# Nanobody mutations against a lactococcin 972 family bacteriocin

The target was a lactococcin 972 family bacteriocin from *Corynebacterium mastitidis*.

Target sequence: MPTRRKIHRAFIASALSCALVTGGTASALAARVYVDGGTWDYGTNSTHVWSNYHHPSVRHATSAHGKFTAQSGCKGANQWANASAPQRPGVADQSYYRFC

Starting nanobody binder, numbered sequentially like the target: QVQLVESGGGLVQAGGSLRLSCAASGSISNIIISGWYRQAPGKERELVAAITFLGLTFYADSVKGRFTISRDNAKNTVYLQMNSLKPEDTAVYYCNFQILYSTGGAKMIERYWGKGTPVTVSS

Here is the predicted structure of the unmutated complex.
């Protein structure tokens, strides 16, 4: 019945929980994190960095910090905020969200 | 500010074992995901294994059953036990830490990479 996909199920702690997003053989480093009552999908691959956040009841925004700062702008409840930018080789990149 | 130091690579015969270590230096407390990638010459860097702060693990199909990722939270160290090594496992292995920062009502993930440790599996 259940396979490796059940292993990705998040285990919720009181303040923070996390699930890995499977990349298989891909070069992507991606995660889904349940945080502050919302869902944060972020990641990077050889070309891009991204930050996506959804919250069912609170306004929110994201940004992704690569070659430039991509910003989603403030989104209403129950909408995804999405940001993606080309990544910088050899430099730490950042994925970011906030309430607004 | 955070520096990652890999160790444990080297030359090994096919069928052998190696244990890689990656220790993070600096004052860190919120490592959300740790993992290992590898890159063979002429190929793209690929995810090998990852472990979350809750202990959930992921393995690439090519290493499942042979490699085991683990962590020591007190030492901010992640390990990769590599058993039944094959020549196809030859690559530079890189560790990666994803660290969560909270500031001013916002949250940020910053990703750090090690310099890499070469592994050669001879036939």
């Amino acid at each position: 019945m259940p396979t490796r996909r059940k292993i990705h199920r998040a285990f919720i702690a009181s303040a923070l929980s996390c699930a890995l997003v499977t990349g298989g053989t891909a070069s992507a480093l991606a995660a889904r994190v349940y945080v502050d009552g919302g869902t944060w999908d972020y990641g990077t691959n050889s070309t891009h960095v991204w930050s996506n956040y959804h919250h069912p009841s609170v306004r929110h925004a994201t940004s992704a910090h690569g070659k430039f700062t991509a910003q989603s702008g403030c989104k209403g409840a129950n909408q995804w905020a999405n940001a993606s930018a080309p990544q910088r080789p050899g430099v730490a990149d950042q994925s970011y969200y906030r309430f607004c | 500010q955070v520096q990652l130091v890999e160790s444990g690579g080297g030359l090994v015969q096919a069928g052998g074992s190696l244990r890689l270590s990656c220790a993070a230096s600096g004052s860190i407390s919120n490592i959300i995901i740790s993992g290992w990638y590898r890159q063979a010459p002429g190929k793209e860097r690929e995810l090998v294994a990852a472990i979350t702060f809750l202990g959930l693990t992921f393995y690439a199909d090519s290493v499942k059953g042979r490699f085991t990722i683990s962590r020591d939270n007190a030492k901010n160290t992640v390990y990769l036990q590599m058993n039944s090594l094959k020549p196809e496992d030859t690559a530079v292995y890189y560790c990666n830490f994803q660290i969560l920062y909270s500031t001013g009502g916002a949250k940020m993930i910053e990703r750090y990479w090690g310099k890499g440790t070469p592994v050669t599996v001879s036939s």

All structures and binding effects here were predicted, not measured, and may be mistaken.

## Variant 1: N96→S/K107→D

The double mutation N96→S/K107→D in the binder's CDR3 ranked worse than the starting design, and the complex could not be modelled with confidence. N96 had only grazed target L29. K107 had lain against target V35, W40 and Y97, formed a backbone hydrogen bond with Y97 and made a salt bridge to D36. Aspartate is short and carries the same charge as D36, so it was the likelier culprit, although neither mutation was tested alone.

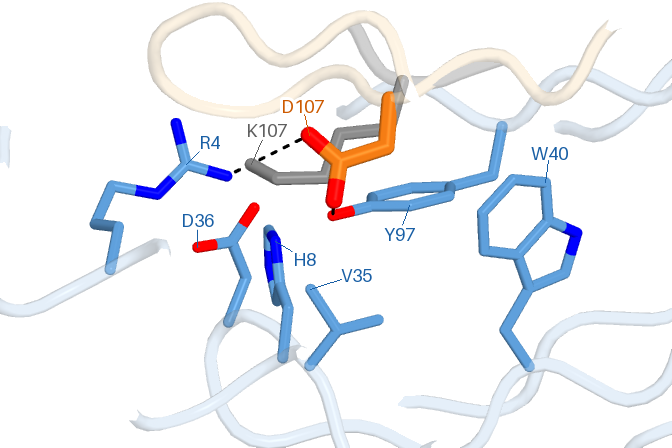
Binder K107→D near target V35, D36, W40 and Y97, with the old side chain gray, the new one orange and target residues blue. These views use one predicted model apiece and draw its polar contacts as dashes; the text counts only contacts that most of the models share.

## Variant 2: N96→W/I109→S

With N96→W/I109→S, the binder was far less likely to bind, by the model, and had no reliable placement. In CDR3, I109 had rested on the rings of target W40 and Y42 while its backbone hydrogen-bonded to S95. A small polar serine would cover those rings poorly. The bulky tryptophan at binder position 96 might also have crowded its surroundings.

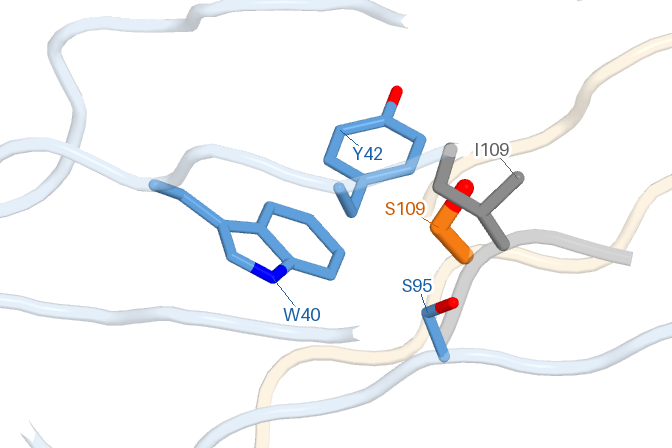
Binder I109→S beside target W40, Y42 and S95.

## Variant 3: G105→P/M108→F

The CDR3 pair G105→P/M108→F was expected to reduce affinity. Glycine had brushed target R98 and F99, whereas proline formed a backbone hydrogen bond with F99. M108 had contacted target Q94 and Y96, but phenylalanine kept only Y96. A flexible methionine may have fitted this surface better than a ring, or proline may have constrained the loop unfavorably.

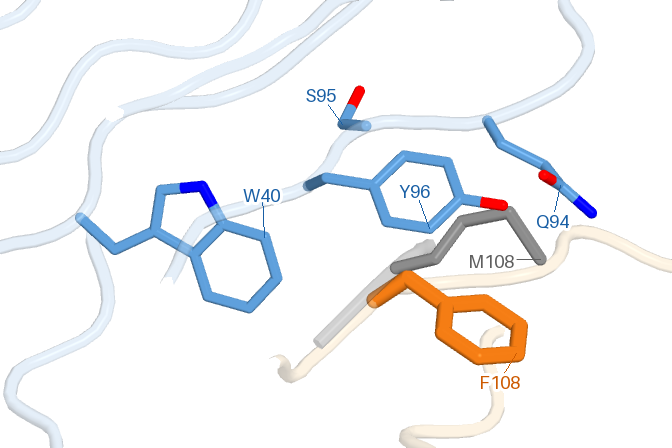
Binder M108→F with target W40, Q94, S95 and Y96.

## Variant 4: Y59→D

Y59→D, in CDR2, left the ranking about the same. Neither residue made a lasting contact with the target, which probably explained why such a large change in chemistry mattered so little.

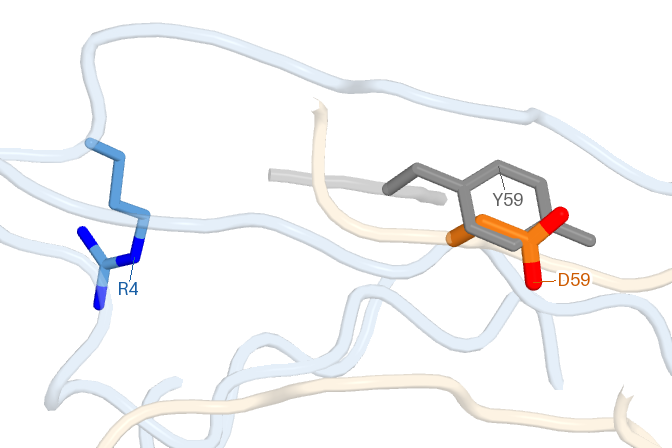
Binder Y59→D, shown with target R4.

## Variant 5: I33→V

After I33→V in CDR1, the modelled interaction was about as strong as before. Isoleucine had leaned on target C18 and L20, and the shorter valine held neither. The binder shifted, bringing its I32 onto target L16 and its Y112 onto target A92, while its L100 left target W40. These changes may have offset one another.

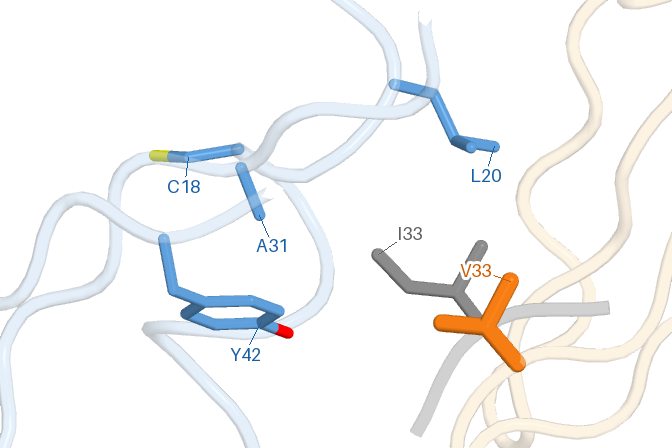
Binder I33→V with target C18, L20, A31 and Y42.

## Variant 6: I109→V

Shortening the side chain with I109→V was expected to leave affinity essentially unchanged. Valine retained the contacts with target W40 and Y42 and the backbone hydrogen bond to S95, although binder T52 lost touch with target L20. Both side chains are hydrophobic and β-branched, which suits a residue lying along a strand and against aromatic rings.

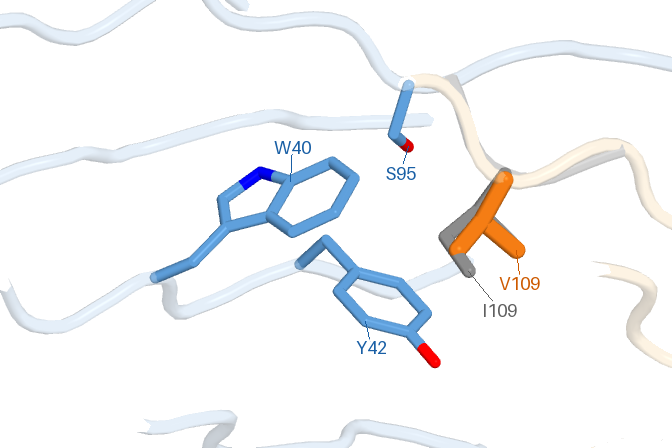
Binder I109→V beside target W40, Y42 and S95.

## Variant 7: T57→F/Y59→K

The CDR2 variant T57→F/Y59→K ranked level with the starting design. T57 had only skimmed target L20, and neither new side chain found a persistent partner. Binder position 59 had now accepted either charge, as might be expected outside the interface.

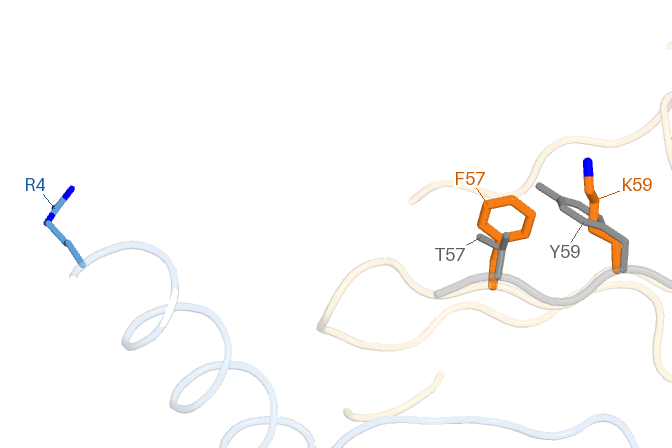
Binder T57→F/Y59→K, shown with target R4.

## Variant 8: I33→Y/L56→Q

By the model, I33→Y/L56→Q made binding neither more nor less likely. In CDR1, tyrosine reached target L20 and L29 in place of C18 and L20. In CDR2, glutamine exchanged faint contacts with target C18 and L20 for a faint one with S17. As the binder repositioned, its Y112 met target A92, while its T52 and L100 left target L20 and W40, respectively. Position 33 seemed to tolerate quite different sizes.

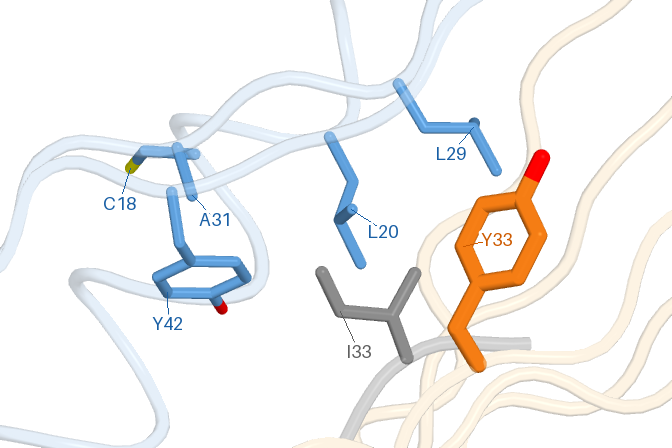
Binder I33→Y with target C18, L20, L29, A31 and Y42.

## Variant 9: F58→D/I109→Y

F58→D/I109→Y ranked far worse, and no dependable binding arrangement emerged. Aspartate replaced a CDR2 ring that had rested on target T22. Tyrosine put a large ring where isoleucine had fitted against target W40 and Y42. Since the compact valine had been tolerated, crowding at binder position 109 was plausible, but the aspartate could have contributed too.

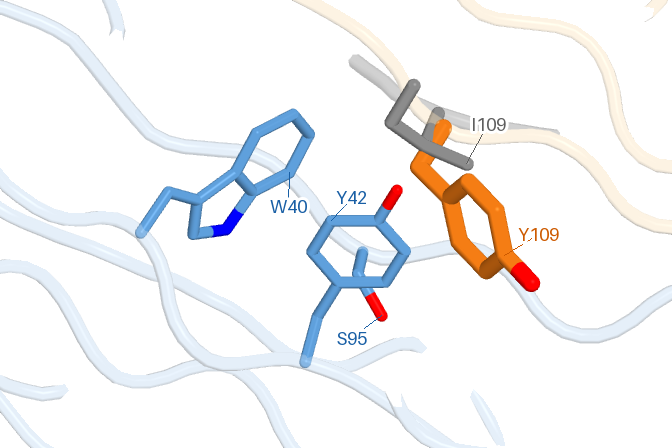
Binder I109→Y beside target W40, Y42 and S95.

## Variant 10: G105→N

With G105→N, the modelled interaction got stronger, and this variant became the best design so far. Where glycine had only brushed target R98 and F99, asparagine made a backbone hydrogen bond with F99. This probably extended the pairing of CDR3 along the target's C-terminal strand. The binder also shifted, placing its L100 on target I7 and its Y112 on target A92.

Proline had made a backbone bond to target F99 in variant 3, which ranked worse, so that bond alone did not guarantee a gain. Asparagine may have offered it with less strain, and here M108 remained in the binder.

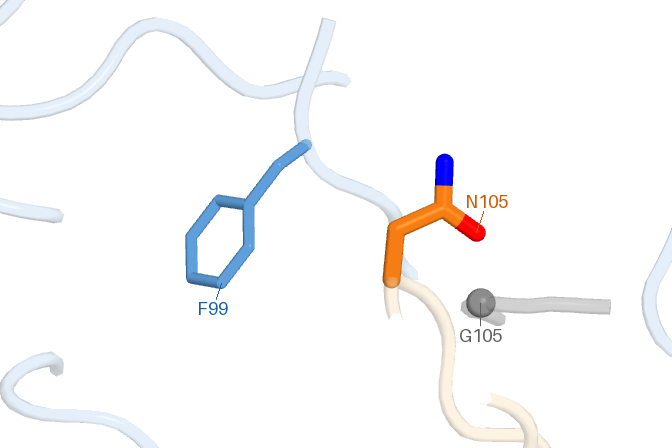
Binder G105→N beside target F99.

## Variant 11: L54→N

Added to the design carrying N105, L54→N had little effect on the ranking. This CDR2 residue went from no stable contact to a light touch on target C18. The binder moved, and its F53, L100 and Y112 lost target I12, I7 and A92, respectively. That suggested the last two contacts had not been the main source of the gain in variant 10.

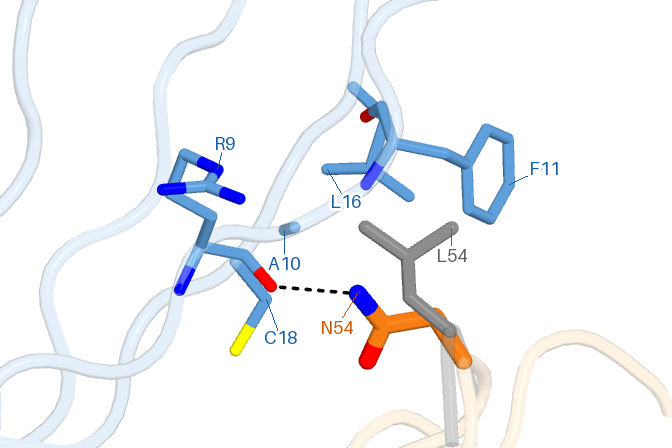
Binder L54→N with target R9, A10, F11, L16 and C18.

## Variant 12: I32→H/I109→G

I32→H/I109→G was expected to reduce affinity greatly, and the binder could no longer be placed with confidence. I32, in CDR1, had been only loosely in touch with target L16 and Y42. Glycine at 109 removed the side chain that covered target W40 and Y42, and it would also make the backbone more flexible. Serine, tyrosine and glycine at 109 had each accompanied a steep fall, which implicated this position even though each came with a second mutation.

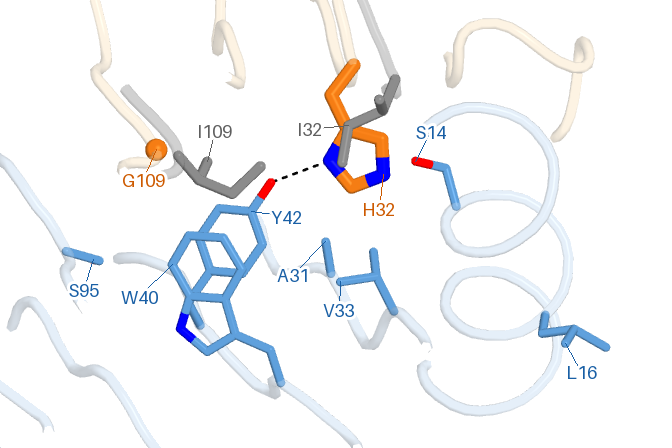
Binder I32→H/I109→G with target residues including L16, W40, Y42 and S95.

## Variant 13: N96→G

On its own, N96→G ranked about the same as the best design so far. It gave up only a marginal contact with target L29. The asparagine therefore appeared dispensable, strengthening the suspicion that K107→D and I109→S had caused the earlier losses. Glycine could not show, however, whether tryptophan would fit here.

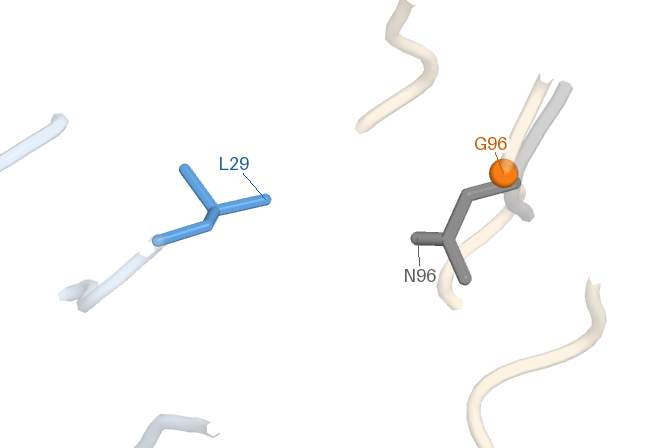
Binder N96→G near target L29.

## Variant 14: I33→H/R111→H

The modelled interaction held roughly steady with I33→H/R111→H. Binder position 33 made only light contacts before and after. In CDR3, R111 had lain against target T44 and D93, with a salt bridge to D93. Histidine gave up that bridge but spread across target Y42, G43, T44 and Q94, keeping the backbone hydrogen bond to D93 and the hydrogen bond to S95. Binder Y37 also gained a hydrogen bond to the backbone of target L29, and binder Q98 settled against that leucine. The new contacts may have compensated for the lost charge pair.

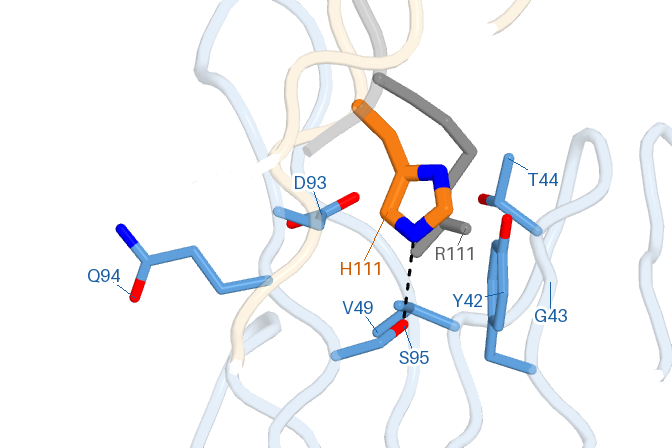
Binder R111→H with target Y42, G43, T44, D93, Q94 and S95.

## Variant 15: F58→E/S102→T

F58→E/S102→T made the design less likely to bind, by the model. In CDR2, glutamate kept the contact with target T22 and added L20, while in CDR3 threonine lost serine's faint contacts with target T3 and I7. Binder F53 gained target C18, but binder L100 and A106 left target I7 and Y96, and the salt bridge from binder R111 to target D93 disappeared. A charge beside a leucine may have been unfavorable, though the contacts did not single out a cause.

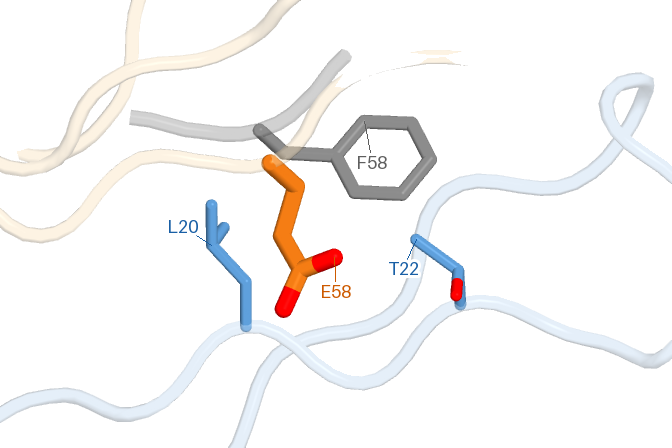
Binder F58→E beside target L20 and T22.

## Variant 16: N30→W

No real change in affinity was expected from N30→W in CDR1. Asparagine had rested on target I7, but tryptophan found no regular partner, and binder L100 lost I7 as well. Contact with this N-terminal part of the target again seemed to count for little.

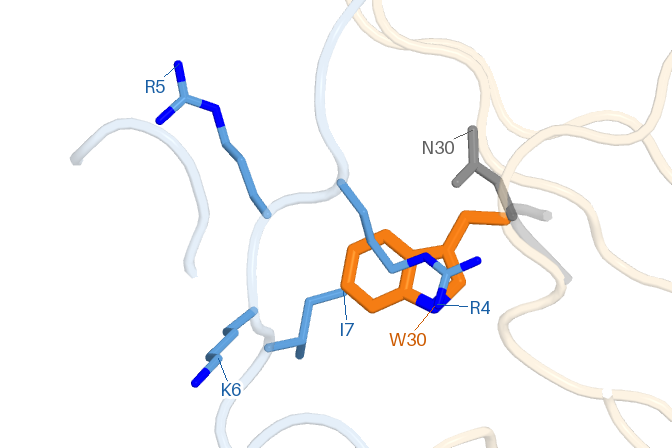
Binder N30→W with target R4, R5, K6 and I7, the old binder being superimposed on the new pose.

## Variant 17: A106→G

A106→G, in CDR3, was expected to enhance affinity, and it joined N105 in the best design so far. Alanine had sat against target Y96 and R98, whereas glycine barely reached Y97 and R98. Meanwhile, binder T103 came to rest on target Y96. Removing the methyl group may have made room for that contact, or glycine's backbone freedom may have eased the bend after N105. A residue could thus lose contacts of its own while the design as a whole ranked better.

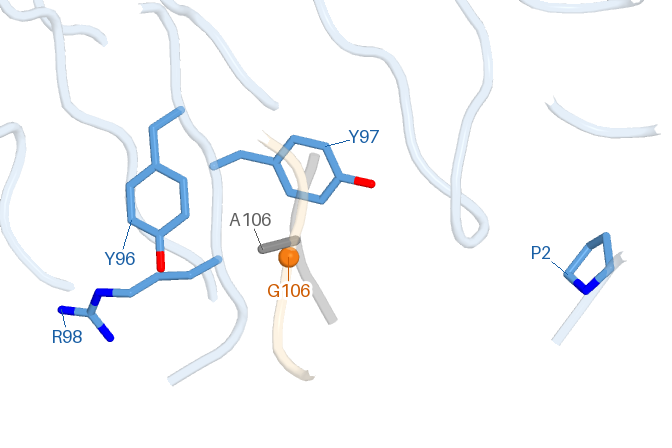
Binder A106→G with target P2, Y96, Y97 and R98.

## Variant 18: T52→D/R111→H

The pair T52→D/R111→H ranked better, and both mutations were carried forward with N105 and G106. In CDR2, T52 had no consistent contact, and aspartate only grazed target L16. H111 again traded the salt bridge with target D93 for broader contact over Y42, G43, T44 and Q94, preserving the hydrogen bonds to D93 and S95. Binder Y37 gained a contact with target A28 and a hydrogen bond to the backbone of L29. Binder Q98 hydrogen-bonded to target Y42, while binder W113 left target G90.

The compact histidine ring may have let the neighboring framework sit closer. It could not take sole credit, however, because it had given no gain in variant 14, with a different partner mutation and without G106.

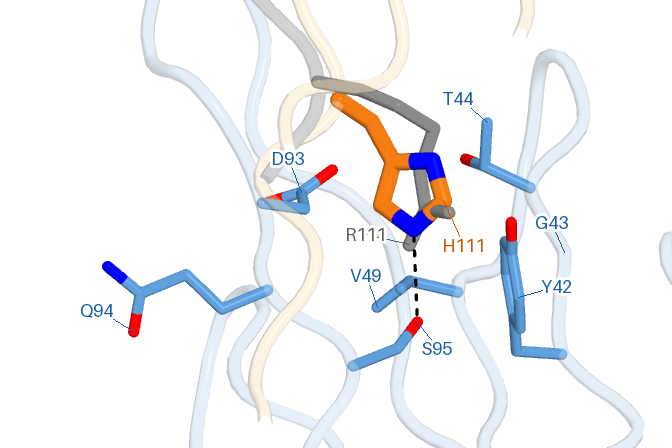
Binder R111→H against target Y42, G43, T44, D93, Q94 and S95.

## Variant 19: I109→V

In this background, I109→V left the modelled interaction about as strong as before and was not retained. Valine again preserved the contacts with target W40 and Y42 and the backbone bond to S95, although binder Y37 lost target A28. The two branched side chains appeared nearly interchangeable.

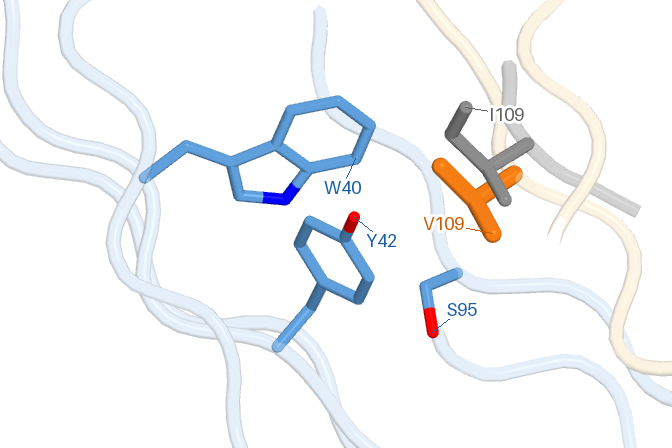
Binder I109→V alongside target W40, Y42 and S95.

## The best design and what the predictions favored

The overall best design was variant 18, carrying T52→D/G105→N/A106→G/R111→H. It ranked far better than the start, and its interface was predicted with confidence.

Final binder sequence: QVQLVESGGGLVQAGGSLRLSCAASGSISNIIISGWYRQAPGKERELVAAIDFLGLTFYADSVKGRFTISRDNAKNTVYLQMNSLKPEDTAVYYCNFQILYSTGNGKMIEHYWGKGTPVTVSS

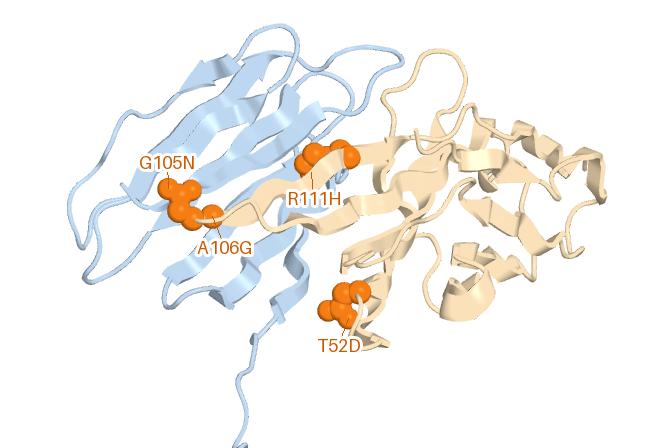
The whole final complex, with the target pale blue, the binder pale orange and side chains that differ from the start as orange spheres.

The predictions favored a CDR3 running along the target's C-terminal strand, with backbone hydrogen bonds from binder N105, K107, I109 and H111 to target F99, Y97, S95 and D93, respectively. Asparagine at 105 and glycine at 106 each improved the ranking as single mutations.

Among the binder's side chains, the clearest predicted preference was for isoleucine or valine at 109, against target W40 and Y42. The predictions also favored keeping a long, positive residue at 107, beside target V35, W40 and D36, and a flexible methionine at 108, over target Q94 and Y96. Position 111 accepted arginine or histidine. Binder Y37 and L47 at target L29, Q98 at target Y42, L100 at target W40 and E110 at target Q94 supported the modelled interface but were never varied.

Binder positions 30, 33, 54, 57 and 59 tolerated the substitutions tried, with no predicted gain. The choices to avoid were glycine, serine or tyrosine at 109 and, more tentatively, an acidic residue at 107 or 58 and proline at 105 combined with phenylalanine at 108. All of these warnings came from double mutations.